Engineer: How does a nanobody grip a site that mixes greasy side chains, charged groups and exposed backbone? This one spans a helix, a strand edge and nearby loops of a RapZ C-terminal domain-containing protein from Actinomycetes.

Target: MNPIMLTSFGYLHLPTDADGHPVPPTADRIEDVRERLRDPAAARDILDLDGRDPRVQAVVLATPGATELLDNLTAYALLPAGPRHIAIGCAGGKHRACALVELLAQRLLQRDVPVAVEHRHAHLPRVLKASR

Starting nanobody: QVQLQESGGGLVQPGGSLRLSCAASGRIFNIPTVSWFRQAPGKEREFVATALWSTGKAFYADSVQGRFTVSRDNAKNTVYLQMNSLKPEDTAVYYCAILIQDSRYGIQTYWGQGTQVTVSS

Predicted complex (target, then binder):
Amino acid sequence: MNPIMLTSFGYLHLPTDADGHPVPPTADRIEDVRERLRDPAAARDILDLDGRDPRVQAVVLATPGATELLDNLTAYALLPAGPRHIAIGCAGGKHRACALVELLAQRLLQRDVPVAVEHRHAHLPRVLKASR
Amino acid sequence: QVQLQESGGGLVQPGGSLRLSCAASGRIFNIPTVSWFRQAPGKEREFVATALWSTGKAFYADSVQGRFTVSRDNAKNTVYLQMNSLKPEDTAVYYCAILIQDSRYGIQTYWGQGTQVTVSS
């Protein structure tokens, strides 16, 4: 009945509390995909896009484990006393987490489950590693 | 890139009616979901109503079922909340939330700034 809130975020962009500890989103489920869905050797031409772009979604969906994770989250969302909030986090919040939230939203809408979507960090510059 | 402007709030007596409007402007392609939430002072924001335009289904909180109706004018990109038989318990700031789905720009929810509804004799 209530819309399910779907939040994407980046662990590297989380605010810190007074002790310097990251403050993650409050959610009924927080899914950390930093290590389980590590970036495949992806096409470099999507690095400046974010997960709202279908090309990024296609790359992320092709990652081993991505479909199984989405199936799990969809089944969880469909429980009779299901969640009001699912949050998905990756390192920067721009690609994997954002794409997974988009794909999950699409699946839930197809099943007549109302959603609300928040992409916290997709607009921020990507976090560069040794390779640029 | 999408702006929402809510209007139609105000002071009304118990048993009265109001129609809230939420006008969307900017780059808008598809609105699969529209929702209304409310927040009274000192309370958490609570769900009021939602509509799924793809199927024509609407969902309402138990406290407003039968009294409130969500509708849309597609030509104006405007959504409405018709509120009838208002009670003092309906006093709150009302927020619209519009999910916009764009095959190029993704799925995003935009929130209005809120409009005050006060039900008092």

Analyst: It has to cover the nonpolar surface while giving buried polar groups a partner. The structures and binding effects here are a model's predictions, presumably reasonable, but not measurements. Numbering is sequential along each chain, with no antibody scheme.

Engineer: Starting in the binder's CDR3, what about glycine 106 to glutamine with glutamine 108 to tyrosine?

Analyst: Gly106 grazes the target's Arg52 and Glu102, and Gln108 rests against that arginine. The pair is predicted to be very damaging, with no reliable binding arrangement. Added bulk may crowd the loop, but either replacement could be responsible.

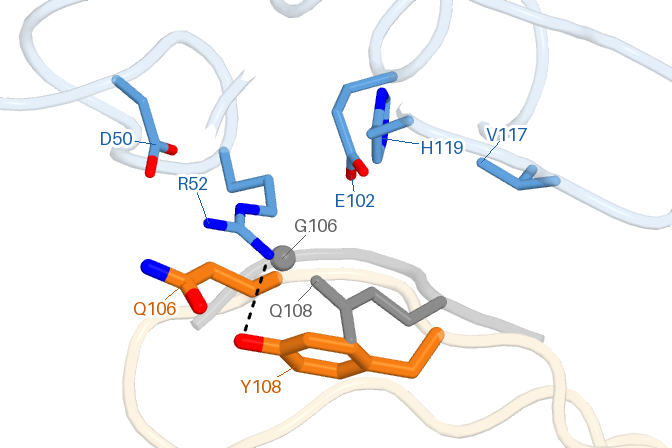
Binder glycine 106 to glutamine and glutamine 108 to tyrosine near target Arg52 and Glu102, with old side chains gray, new ones orange and target residues blue. Throughout, dashed lines are the polar contacts of just the one model drawn; the text follows the consensus of the predictions, so the two can differ.

Engineer: And glycine 106 to proline alone?

Analyst: Replacing that lightly touching glycine gives a large predicted loss and an uncertain placement. The loop may need a backbone shape that glycine allows and proline's ring forbids.

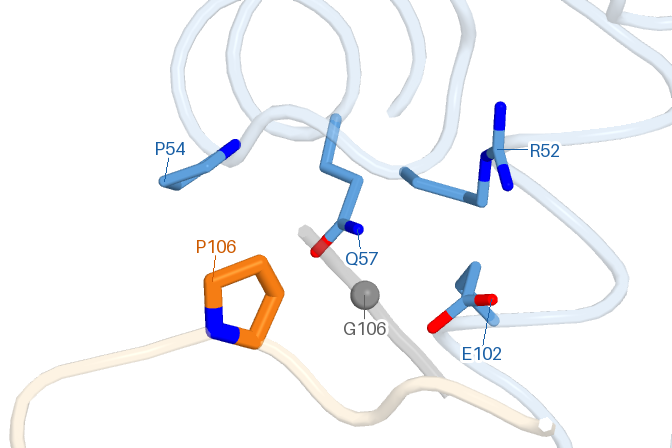
Binder glycine 106 to proline, near target Arg52 and Glu102.

Engineer: What does leucine 99 to valine do?

Analyst: Leu99, in CDR3, lies against the target's helix at Leu109 and its strand at Val117. The mutant is expected to be a much weaker binder, without a dependable pose. Valine is also nonpolar, but probably too short to bridge them.

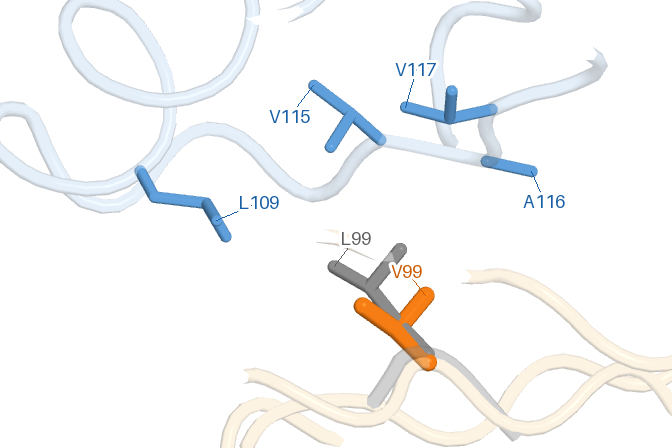
Binder leucine 99 to valine, beside target Leu109 and Val117.

Engineer: Suppose leucine 99 to isoleucine comes with leucine 52 to glutamate.

Analyst: The binder's Leu52, in CDR2, touches the target's Asp112 and Pro114, while Leu99 spans helix and strand. This is predicted to be very harmful, and the docking becomes doubtful. Glutamate could repel Asp112, or isoleucine's earlier branch could fit poorly.

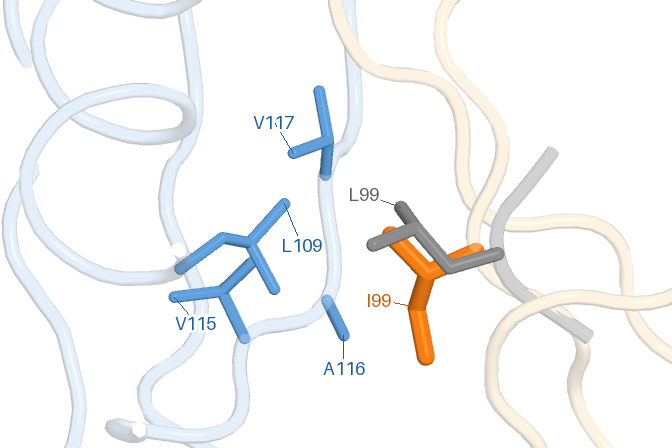
Binder leucine 99 to isoleucine, overlaid on the earlier pose beside target Leu109 and Val117.

Engineer: How about leucine 99 to tryptophan with threonine 109 to isoleucine?

Analyst: Besides Leu99's nonpolar contacts, this involves the binder's Thr109 in CDR3. It lies along target Ala116 and Val117, pairs backbone to backbone with Val117, and makes a further hydrogen bond to that backbone. The replacements are expected to hurt badly, leaving no trustworthy complex. Tryptophan may be too large, and isoleucine lacks threonine's hydroxyl.

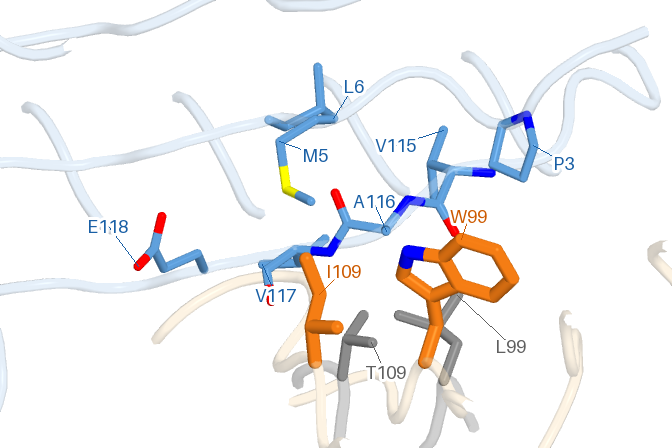
Binder leucine 99 to tryptophan and threonine 109 to isoleucine, overlaid on the earlier pose near target Ala116 and Val117.

Engineer: Threonine 55 to aspartate, plus threonine 109 to tyrosine?

Analyst: The binder's Thr55, in CDR2, just brushes target Asp112, and its Thr109 holds the strand edge. The predicted loss is large, with no settled pose. Neighboring acids might repel, or the aromatic ring might disrupt strand pairing.

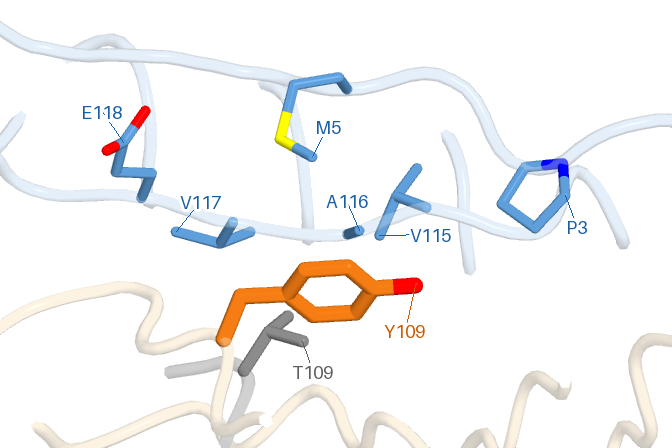
Binder threonine 109 to tyrosine, overlaid on the earlier pose near target Ala116 and Val117.

Engineer: What happens with proline 32 to threonine and threonine 50 to serine?

Analyst: Pro32, in CDR1, contacts target Leu109, and Thr50, in CDR2, sits against target Pro3 and Pro114. This mutant is expected to be a weaker binder. Thr32 keeps the leucine contact, but Ser50 only skims Pro3 and leaves Pro114. The binder's Leu99 gains target Val115, while its Phe37 loses Pro3 and its Thr109 loses Ala116. Threonine 50's missing methyl may matter, though it isn't isolated.

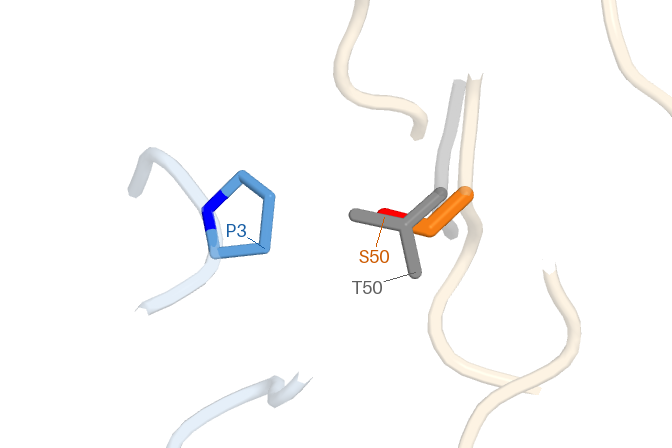
Binder threonine 50 to serine near target Pro3, with the old binder overlaid on the new pose.

Engineer: And leucine 99 to proline?

Analyst: Giving up leucine's contacts with target Leu109 and Val117 is predicted to be severely damaging. No convincing pose remains. Proline has less reach and no backbone NH, so both packing and the base of CDR3 may suffer.

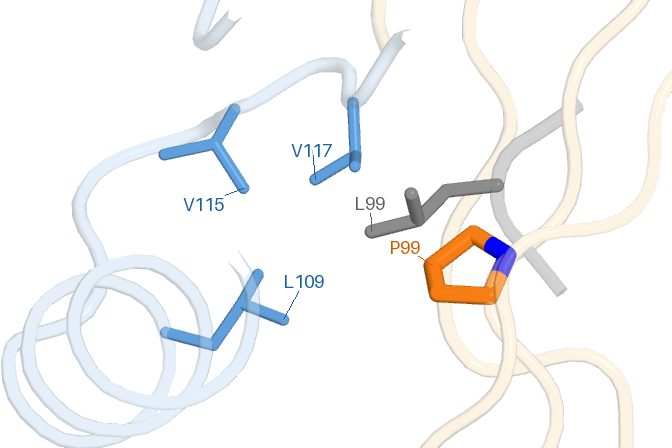
Binder leucine 99 to proline, near target Leu109, Val115 and Val117.

Engineer: What if leucine 99 to valine accompanies isoleucine 107 to valine?

Analyst: Like Leu99, CDR3's Ile107 touches target Val117. It also meets Glu102 and Ala105, and its backbone hydrogen-bonds to Glu102 and His119. Shortening both is expected to hurt greatly, and placement is unreliable. Val99 is already damaging alone, so this says little about Val107.

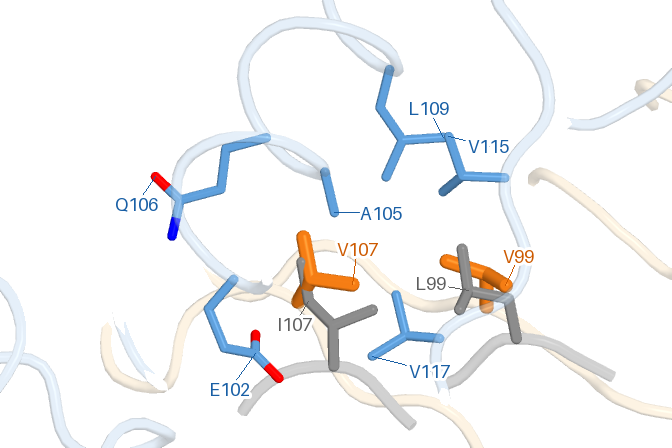
Binder leucine 99 to valine and isoleucine 107 to valine, near target Ala105, Leu109 and Val117.

Engineer: Glutamine 108 to methionine, with threonine 109 to serine?

Analyst: These binder neighbors contact the target's Arg52 and strand edge, respectively. The result is a large predicted loss without a credible pose. Methionine removes a polar group near arginine, and serine keeps the hydroxyl but drops a methyl. Either could matter.

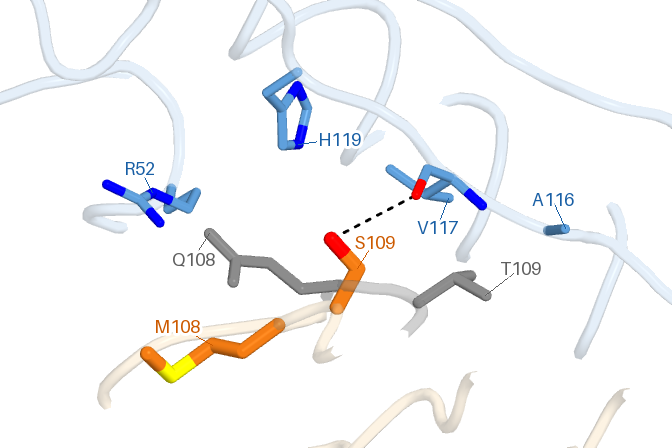
Binder glutamine 108 to methionine and threonine 109 to serine, near target Arg52, Ala116 and Val117.

Engineer: How does leucine 52 to valine fare with glutamine 108 to tyrosine?

Analyst: The binder's leucine covers target Asp112 and Pro114, and its glutamine adjoins target Arg52. The combination is predicted to be very harmful, and the complex is poorly defined. Valine may fall short, or tyrosine may crowd the arginine.

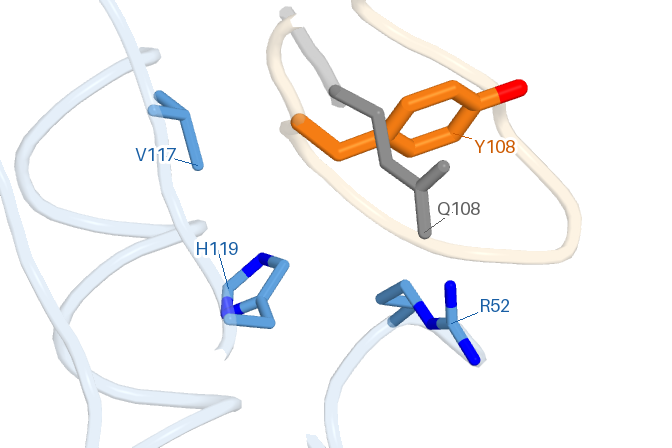
Binder glutamine 108 to tyrosine, overlaid on the earlier pose beside target Arg52.

Engineer: Threonine 50 to alanine and threonine 109 to arginine?

Analyst: The former threonine meets target Pro3 and Pro114, the latter Ala116 and Val117. A much weaker binder is expected, with no dependable docking. Alanine could leave a gap, and arginine may be too long for the strand edge. The working design is still the starting sequence.

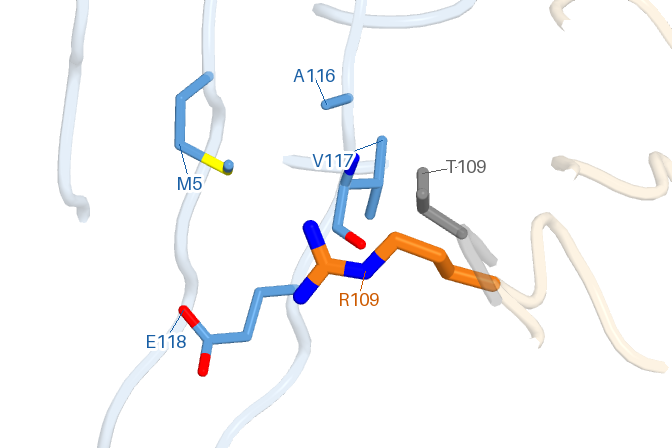
Binder threonine 109 to arginine, near target Ala116, Val117 and Glu118.

Engineer: What about proline 32 to arginine with glutamine 108 to glutamate?

Analyst: Pro32 leans on target Leu109, and Gln108 on target Arg52. This pair is predicted to be advantageous, and both enter the working design. Arg32 keeps the leucine contact, while Glu108 forms a salt bridge with Arg52. The binder's Leu99 adds target Val115 and Ala116, though its Phe37 loses Pro3 and its Thr109 loses packing against Val117. Charge pairing in a glutamine-sized side chain is a plausible reason, but Arg32 may contribute.

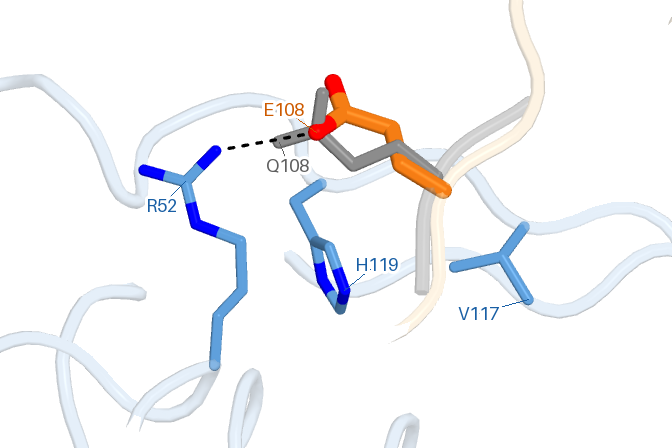
Binder glutamine 108 to glutamate, beside target Arg52.

Engineer: From there, glutamate 108 to lysine?

Analyst: Glu108 is bridged to target Arg52, and the replacement is predicted to be very damaging. Lys108 loses the bridge and merely grazes target Val117. It probably repels the arginine, which supports a preference for negative charge here. Glu108 stays.

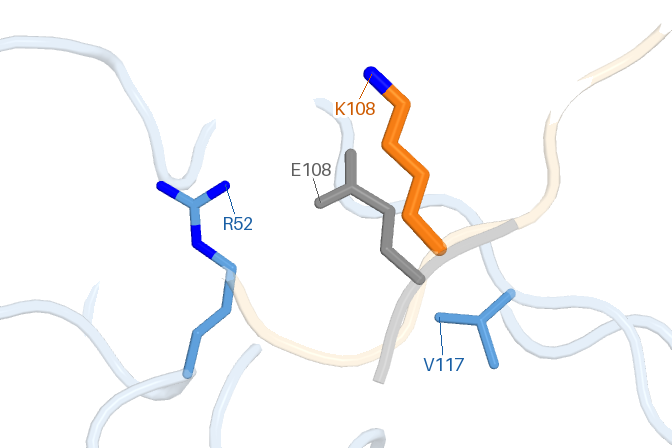
Binder glutamate 108 to lysine, with target Arg52 and Val117.

Engineer: And threonine 33 to valine?

Analyst: Thr33, in CDR1, sits against target Pro114. The replacement is predicted to be helpful and joins the working design. Val33 keeps that contact, and the binder's Phe37 regains target Pro3, although Leu99 leaves target Leu109. Swapping a hydroxyl for a methyl preserves the shape and probably suits proline's nonpolar ring better.

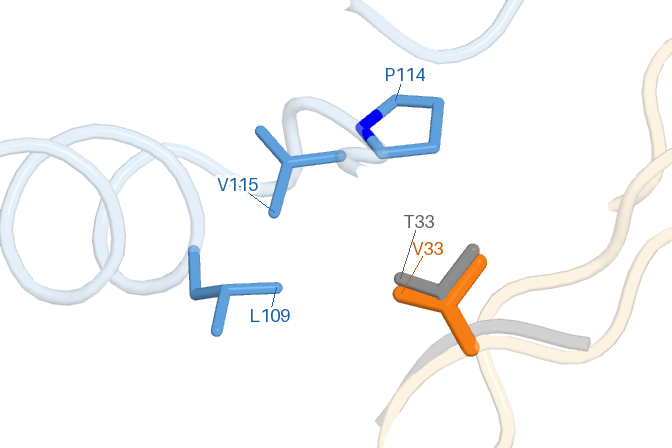
Binder threonine 33 to valine, near target Leu109, Pro114 and Val115.

Engineer: Isoleucine 107 to valine, with threonine 109 to glutamate?

Analyst: The binder's Ile107 engages target Glu102, Ala105, Val117 and His119, and its Thr109 pairs with the strand. The predicted loss is large. The nanobody shifts, so Val107 meets target Asp48 and Glu109 forms a salt bridge with target Arg55. The Glu108 bridge disappears, as do framework contacts with target Asn2 and Pro3. A new charge pair apparently cannot repay the lost fit.

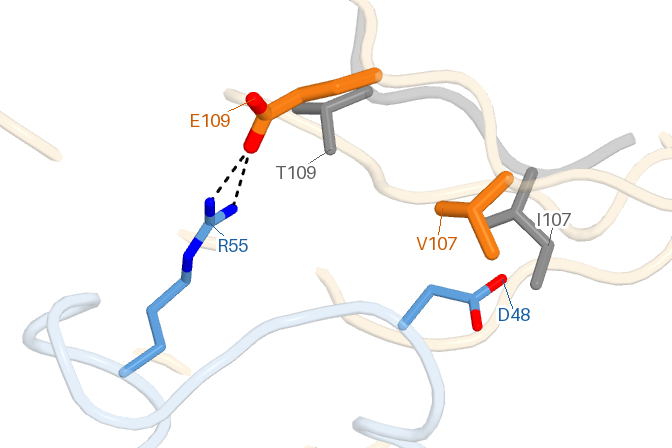
Binder isoleucine 107 to valine and threonine 109 to glutamate near target Asp48 and Arg55, with the old binder overlaid on the new pose.

Engineer: Which design comes out best overall?

Analyst: The one with Arg32, Val33 and Glu108. It is expected to be a much stronger binder than the start, with a confidently modelled interface.

Its sequence: QVQLQESGGGLVQPGGSLRLSCAASGRIFNIRVVSWFRQAPGKEREFVATALWSTGKAFYADSVQGRFTVSRDNAKNTVYLQMNSLKPEDTAVYYCAILIQDSRYGIETYWGQGTQVTVSS

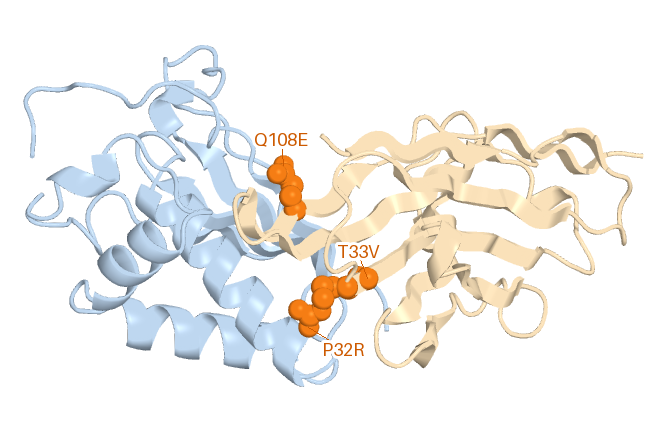
The final complex, with the target pale blue, the binder pale orange and side chains that differ from the start as orange spheres.

Engineer: So what does this target want?

Analyst: The predictions favor a CDR3 fitted to the target's strand edge: leucine at binder position 99 against Val115 through Val117, glycine at 106, and glutamate at 108 facing Arg52. They also favor keeping the binder's Ile107 and Thr109, with their packing and hydrogen bonds, although neither is replaced alone.

Around that, the modelled interface uses nonpolar surfaces. The binder's Val33, Thr50, Leu52 and Phe59 cover target Pro114, and its framework Phe37 and Phe47 meet target Pro3. Binder Arg32 fits against target Leu109, with its own benefit unresolved.

In the binder, the predictions argue against shortening Leu99, proline at 99 or 106, and positive charge at 108. Less certainly, they discourage trimming Thr50, replacing Leu52, or putting bulk or charge at 109.